Changing a nanobody against a DUF402 domain-containing protein

The target is a DUF402 domain-containing protein from Microbacteriaceae, or possibly one domain of it. The site spans a helical surface, neighboring strands and several loops, mixing aromatic and aliphatic side chains with charged ones.

Target sequence: MTDDRLPQSPVRPAPGSPLAFRWRKWDGGIHWVHECVYLGRDQWGEWFGQPAGWRSTRPGRDFATDHASVTLLPLSGDYAYTHNAPPHPTSVYIDIAWDVRWDEGTDPTGIDMDLDVVSRVDRGIYIDDRDEWDEHRVAYGYPGEIVEHLDALATELERQVTAGLTPFDPATAAAWLARLAAFGLGPGDAPGAGTATPA

The binder, a 121-residue nanobody, starts as: QVQLVESGGGLVQAGGSLRLSCAASGFNSRLGRFYWYRQAPGKEREWVAAINALLGSTRYADSVKGRFTISRDNAKNTVYLQMNSLKPEDTAVYYCNVRPVGISPLAQEYWGQGTQVTVSA

In silico complex, binder last:
């Protein structure tokens, strides 16, 4: 029996629309802001892409990337999965997070919870920044139930990346990177690119 | 098995109030995020309000801000939507939605069956 309650996403901008993904710290402080575009959703969640030459900024650091990447934001809201276009030495970068959300009419946002699951050509697959995690969970006072969940999540995500399970397999990333590439976006198309004024 | 059951809908005159309930069962919902959505006939479903279960932080669509309040009773595993100063344009079927946290990367969300709210002029 077909049911009118079929899953429906919130109203979203058209694929290819520019937006920013805005990281926060636990205390609400500003963290990384990544210029990107919306790519669409699938059974894993909402996908975004950052073309090569687009900017990533945080207090004290501002740079244009030399590679494209795609990012999955799952509905659970507790991590963000980024896959960098080859031949970048870091293929998988998963930010363990909290309260990742994309309210209608806003930019997507999330709280960076320090731990990362990383796949690097020179180091393999590992959980990164555990020392920062241990310090911040005390300093910021992360609730114990969140700490327990995110620690277990990082371990399980490391296992799934190691096993090559979907969506962390190279073929899924390649498909989304191809969708990003099809928009033909370069450095001149970045949201801030046309605002620079000579002297 | 996860189940969400909405209740508290009905017919009310403009300017009136209703309180919707969403009773959750079949999972530990303390870390999950709860949402209210509504859908008027012939329109797309729209987000109304959200609450982070553990932190208690709330967010609202602009169309309901100041009039609606989302809240949660963790002991009863129940989420509420207090709707005040109701307008005819609030007429819709209201749906409860939960997005639990979990170890699977598969997008997981659960919907209730909906409860009708009708606001007469």
């Amino acid at each position: 029996m077909t049911d009118d309650r079929l899953p429906q996403s919130p109203v979203r901008p058209a694929p290819g629309s520019p937006l920013a993904f805005r990281w926060r710290k636990w205390d609400g402080g500003i963290h990384w802001v990544h210029e990107c575009v919306y790519l669409g959703r699938d059974q894993w969640g909402e996908w975004f892409g950052q073309p090569a030459g687009w900017r990533s900024t945080r207090p004290g650091r501002d740079f244009a990337t030399d590679h494209a990447s795609v990012t999955l934001l799952p509905l659970s809201g507790d991590y963000a999965y980024t896959h960098n276009a080859p031949p970048h030495p870091t293929s998988v970068y998963i930010d363990i997070a909290w309260d990742v959300r994309w309210d209608e009419g806003t930019d997507p946002t999330g709280i960076d919870m320090d731990l990362d699951v990383v796949s690097r050509v020179d180091r393999g697959i590992y959980i990164d920044d555990r020392d920062e995690w241990d310090e911040h969970r005390v300093a910021y006072g992360y609730p114990g139930e969140i700490v327990e969940h995110l620690d277990a999540l990082a371990t399980e995500l490391e296992r799934q990346v190691t096993a090559g399970l979907t969506p962390f397999d190279p073929a899924t990333a390649a498909a989304w990177l191809a969708r990003l590439a099809a928009f033909g976006l370069g450095p001149g198309d970045a949201p801030g690119a046309g605002t620079a004024t000579p002297a | 098995q996860v189940q969400l059951v909405e209740s508290g809908g009905g017919l009310v005159q403009a300017g009136g109030s209703l309180r919707l309930s969403c009773a959750a069962s079949g999972f530990n919902s303390r870390l999950g995020r709860f949402y209210w959505y509504r859908q008027a006939p012939g329109k797309e479903r729209e987000w109304v309000a959200a609450i982070n279960a553990l932190l208690g932080s709330t967010r609202y669509a602009d169309s309901v801000k100041g009039r609606f309040t989302i809240s949660r009773d963790n002991a009863k595993n129940t989420v509420y939507l207090q709707m005040n100063s109701l307008k005819p344009e609030d007429t819709a079927v209201y749906y409860c939605n939960v997005r639990p946290v979990g170890i699977s990367p598969l997008a997981q969300e659960y919907w209730g069956q909906g409860t009708q709210v009708t606001v007469s002029a």

Residues are numbered sequentially along each chain, not by an antibody scheme. All structures and binding outcomes here are computed from models of the complex, not measured. Each mutant is built on and compared with the baseline, the best design so far.

1. The binder's Ile103, in CDR3, rests against the target's helical Glu156. How does Ile103 to Leu alter the interaction? It is predicted to strengthen it, and the mutant becomes the baseline. Leu keeps Glu156 and adds the target's Ala152 and Leu153, while the binder's Arg45 gains contact with the target's Ser9. Branching farther from the backbone probably lets Leu settle onto this nonpolar patch.

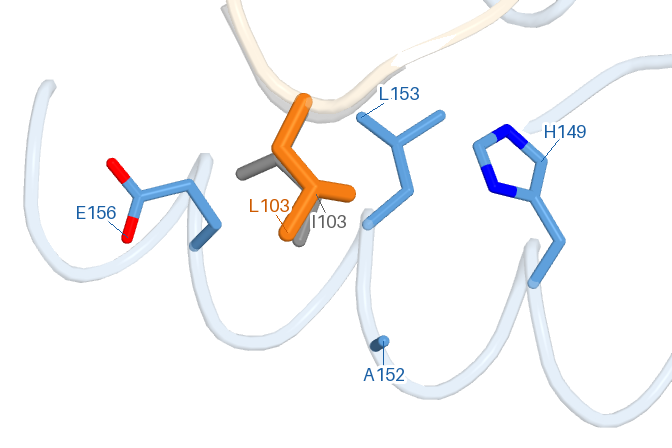
Ile103 to Leu, with the old side chain gray, the new one orange, and the target's His149, Ala152, Leu153 and Glu156 blue. In every panel, a dashed line is a polar contact in that particular model; the text counts only contacts that most of the models share.

2. In CDR2, the binder's Asn52 only grazes the target's Asp99. Does Asn52 to Arg push affinity up or down? Sharply down, by prediction, so Asn stays. Arg forms a salt bridge with Asp99 but also approaches the target's positive Arg101, and the binder's Arg33 loses its own bridge to Asp99. Framework contacts with the target's Pro7 and Pro10 disappear too. The likely trouble is too much positive charge in one spot.

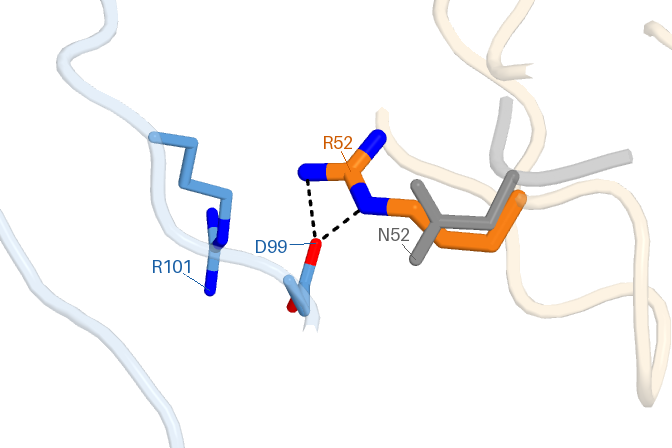
Asn52 to Arg, beside the target's Asp99 and Arg101.

3. In the binder's CDR3, Gly102 brushes the target's Asp78, His149 and Leu153, while Leu106 lies against its Gln43 and Trp44. Should Gly102 to Glu with Leu106 to Tyr go into affinity maturation? No; modelled binding falls steeply. Glu hardly engages Asp78 and His149, Tyr keeps only Trp44, and the binder's Pro105 loses Trp44. An acid near Asp78 or a bulky ring could be responsible, but the pair cannot be separated.

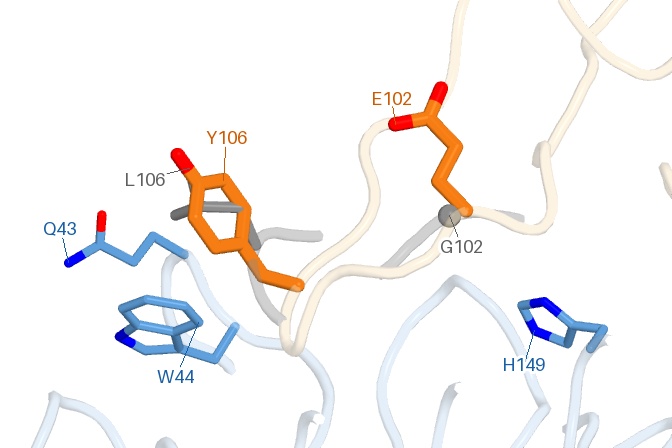
Leu106 to Tyr and Gly102 to Glu, with the target's Gln43, Trp44 and His149.

4. The binder's Tyr35, in CDR1, has no consistent contact with the target. Would you keep Tyr35 to Pro or drop it? Drop it; predicted binding is far poorer, and the mutant cannot be placed reliably on the target. Pro lacks a backbone NH and restricts the chain, so it may distort the nanobody's fold.

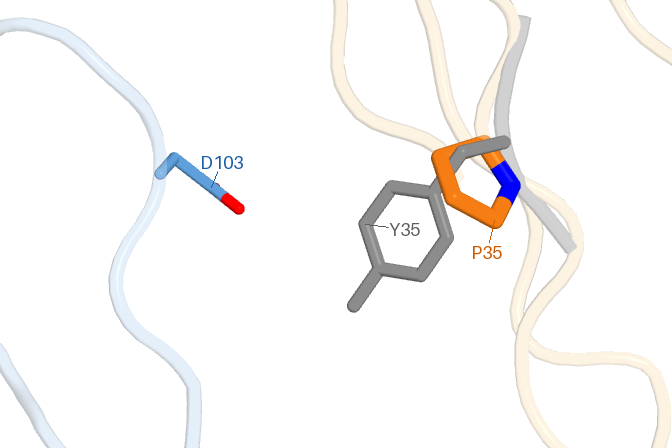
Tyr35 to Pro, laid onto the baseline's pose, with the target's Asp103.

5. The binder's Arg99, in CDR3, leans on the target's Leu75. What does Arg99 to Ile do to the interaction? It weakens it in the model, so Arg remains. Ile still touches Leu75, but contacts shift elsewhere: the binder's Arg33 loses its salt bridge to the target's Asp99 and gains a hydrogen bond to the Ser76 backbone, and packing on the target's Pro10 is lost. Arg's length or charge may help seat the binder.

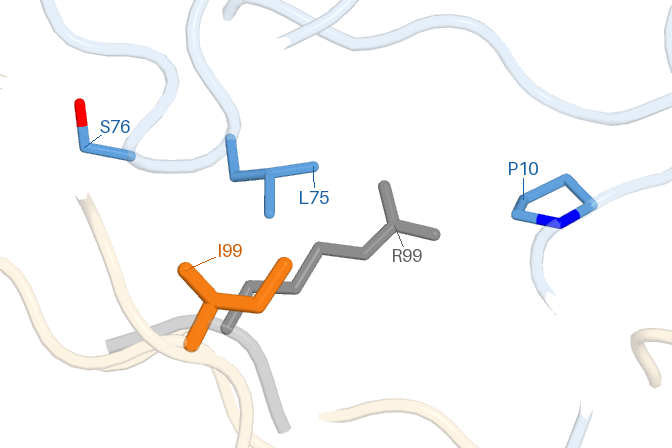
Arg99 to Ile, with the target's Pro10, Leu75 and Ser76.

6. The binder's Val101, also in CDR3, sits against the target's Ser76, Trp98 and His149. Which way does Val101 to Pro move affinity? Down, the prediction says, and Val is retained. Pro holds Trp98 and His149 but lets go of Ser76, and surrounding contacts shift much as in the previous mutant. Its ring probably alters a loop shape that suits Val.

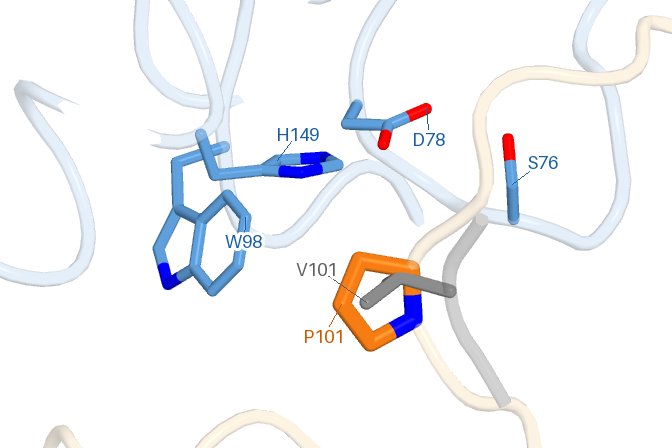
Val101 to Pro, with the target's Ser76, Asp78, Trp98 and His149.

7. The binder's Leu55, in CDR2, meets the target's Trp26 and Ile146, and its Leu106 meets the target's Gln43 and Trp44. Do Leu55 to Ile and Leu106 to Phe belong in a maturation round? No; they are expected to undermine binding badly, and no dependable binding arrangement emerges. Both stay hydrophobic, so shape is a plausible cause. This is another setback involving an aromatic at 106, though again with a second change present.

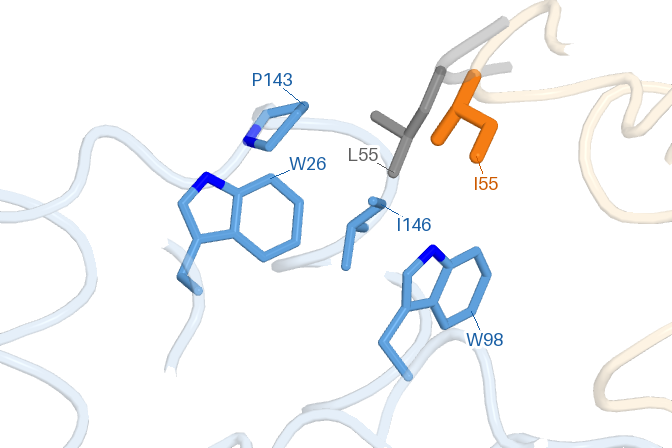
Leu55 to Ile, with the target's Trp26, Trp98, Pro143 and Ile146.

8. The binder's Gly102 skims the target's Asp78, His149 and Leu153, and its Pro105 contacts the target's Trp44, Gln160, Pro167 and Phe168. Is Gly102 to Thr with Pro105 to Thr one to keep or drop? Keep it; computed binding improves, and both changes enter the baseline. Thr102 only brushes Asp78 and His149, Thr105 retains just Phe168, and framework contacts with the target's Ser9 and Pro10 fade. The contacts do not explain the gain, and neither change can be credited alone.

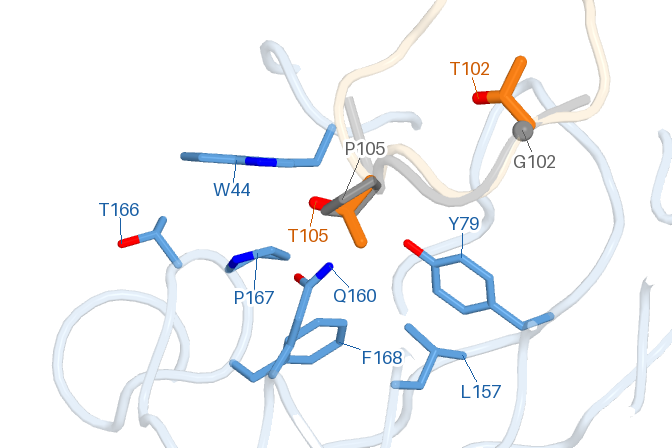
Pro105 to Thr and Gly102 to Thr, with target residues including Trp44, Gln160, Pro167 and Phe168.

9. The binder's Glu109, in CDR3, forms a salt bridge with the target's Arg41 and touches its Leu75. How does Glu109 to Ile affect the interaction? It is predicted to diminish it greatly, so Glu stays. Ile preserves the Leu75 contact but cannot pair with Arg41, and the binder's Arg99 slips off Leu75. The charge pair probably anchors this end of the loop.

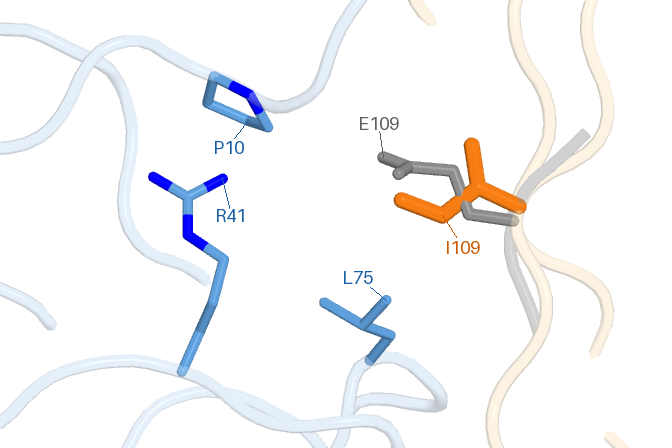
Glu109 to Ile, with the target's Pro10, Arg41 and Leu75.

10. The binder's Arg99 still lies against the target's Leu75. Does Arg99 to Asp raise or lower affinity? It lowers predicted affinity severely, leaving no trustworthy pose, and is discarded. Asp is short, reverses the charge and offers Leu75 little nonpolar surface. Taken with the milder loss for Ile, this suggests the position favors a long side chain and tolerates a short acid poorly.

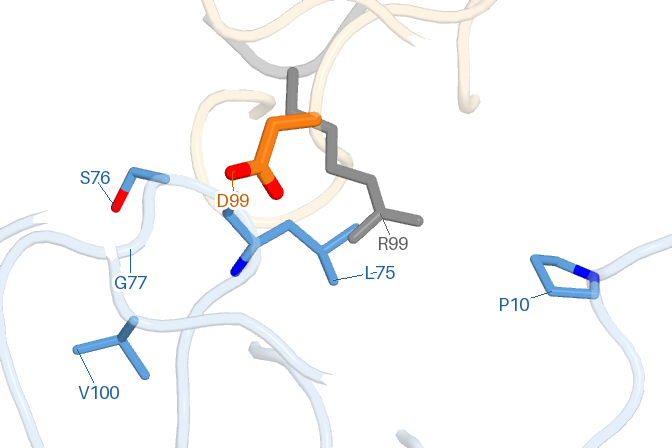
Arg99 to Asp, laid onto the baseline's pose, with the target's Pro10, Leu75, Ser76, Gly77 and Val100.

11. The binder's Arg33, in CDR1, hydrogen-bonds to the target's backbone at Leu75 and Val100 and forms a salt bridge with its Asp99. Should Arg33 to Gln go forward for maturation? Yes; it boosts modelled binding and joins the baseline. Gln keeps only the Val100 bond, while the binder's Leu55 gains the target's Asp99 and its Leu103 gains the target's His149. The salt bridge appears dispensable, and a smaller, neutral donor may let the neighbors fit more closely.

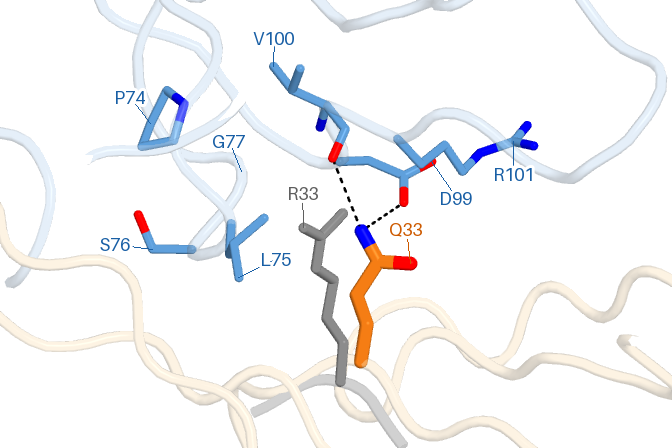
Arg33 to Gln, with target residues including Leu75, Asp99, Val100 and Arg101.

12. The binder's Leu55 now nestles against the target's Trp26, Trp98 and Asp99. Would you hold on to Leu55 to His or let it go? Let it go; predicted binding suffers. His keeps both tryptophans and trades Asp99 for the target's Ile111, while the binder's Leu103 loses the target's His149. A flat, polar ring probably suits this largely nonpolar spot less well than Leu.

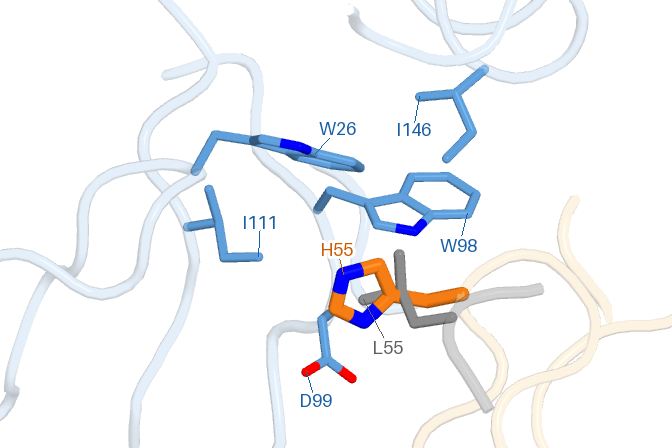
Leu55 to His, with the target's Trp26, Trp98, Asp99, Ile111 and Ile146.

13. The binder's Val101 contacts the target's Trp98 and His149. How does Val101 to Leu change the interaction? It weakens it greatly in the computation, so Val stays. Leu touches the same residues, but the binder's Leu103 comes away from His149. The contacts say little about so large a loss; given the result with Pro, the space may demand Val's particular size and shape.

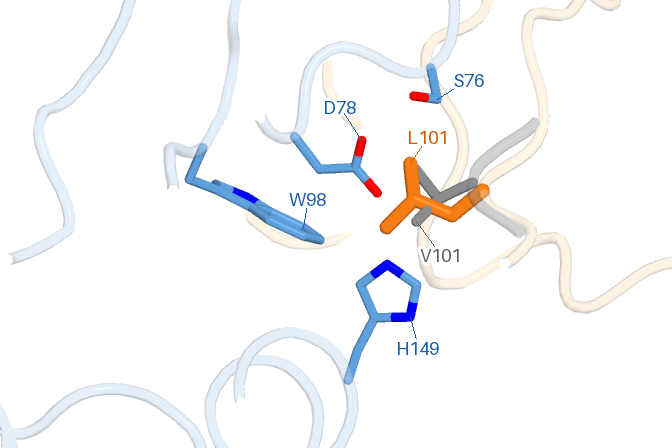
Val101 to Leu, with the target's Ser76, Asp78, Trp98 and His149.

14. The binder's Leu103 covers the target's His149, Ala152 and Leu153. Does Leu103 to Thr send affinity up or down? Down, as predicted by the model, and Leu is kept. Thr makes only a glancing contact with His149. It is probably too short and polar to cover the helix, consistent with Leu's earlier advantage over Ile, which also branches near the backbone.

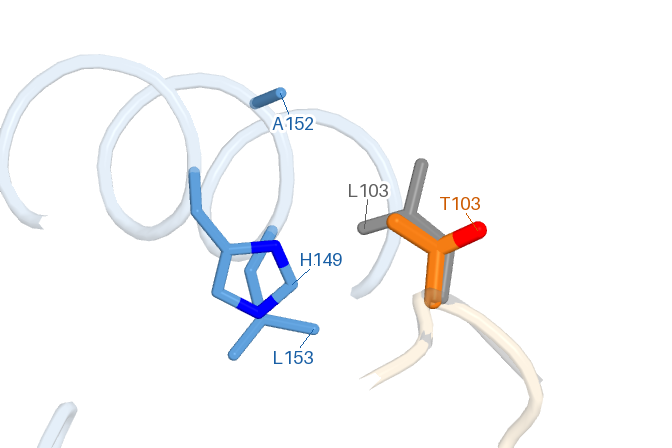
Leu103 to Thr, with the target's His149, Ala152 and Leu153.

15. The binder's Leu103 lies on that same helical patch, and its Thr105 touches the target's Phe168. Should Leu103 to Ile with Thr105 to Tyr enter affinity maturation? No; expected binding drops sharply. Ile keeps the patch and adds the target's Glu156, but Tyr leaves Phe168 and only grazes the target's Trp44. The binder's Ala107 loses its backbone hydrogen bond to the target's Gln43 and its contact with Leu75. The large ring may displace the loop, though Ile was already less favored than Leu, so both could contribute.

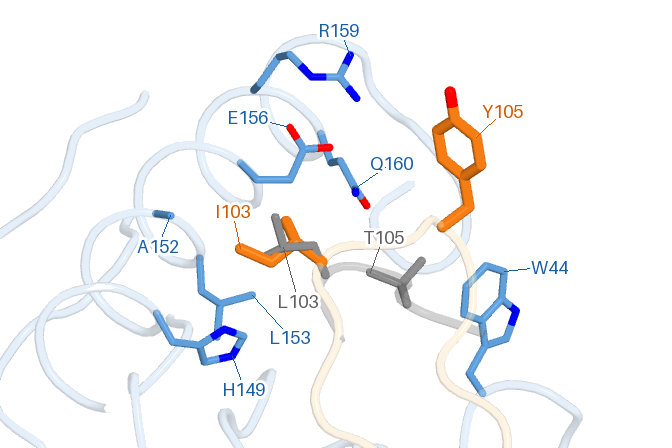
Leu103 to Ile and Thr105 to Tyr, with target residues including Trp44, His149, Ala152, Leu153 and Glu156.

The best design overall is mutant 11, carrying Arg33 to Gln, Gly102 to Thr, Ile103 to Leu and Pro105 to Thr. It is predicted to bind far better than the starting nanobody, with a confidently modelled interface.

Its sequence is: QVQLVESGGGLVQAGGSLRLSCAASGFNSRLGQFYWYRQAPGKEREWVAAINALLGSTRYADSVKGRFTISRDNAKNTVYLQMNSLKPEDTAVYYCNVRPVTLSTLAQEYWGQGTQVTVSA

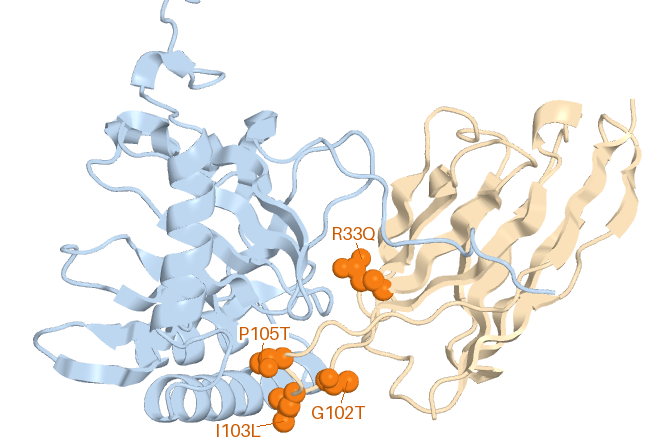
The whole final complex, with the target pale blue, the binder pale orange, and side chains that differ from the start as orange spheres.

What does this target want from a binder? The predictions favor closely fitted aliphatic side chains: Leu55 against the target's Trp26 and Trp98, Val101 against its Trp98 and His149, and Leu103 on its helix. The binder's Leu106 and Ala107 hold the target's loop at Gln43 and Trp44, and Thr at 102 and 105 is favored as a pair. Among polar residues, the predictions favor an acid at 109 facing the target's Arg41, the long Arg99 over its Leu75, and neutral Gln33 bonding to its Val100 backbone. The binder's Asn52 hydrogen-bonds to the target's Asp99 in the final model. The salt bridges from the binder's Arg30 and Arg59 to the target's Glu145 and Asp103 are present but untested.

The predictions argue against Arg at binder position 52, Pro at 35, Pro or Leu at 101, Ile or Asp at 99, His at 55, Thr at 103 and losing the acid at 109. Aromatics at 105 or 106, Glu at 102 and Ile at 55 are also suspect, though each was tried only alongside another change.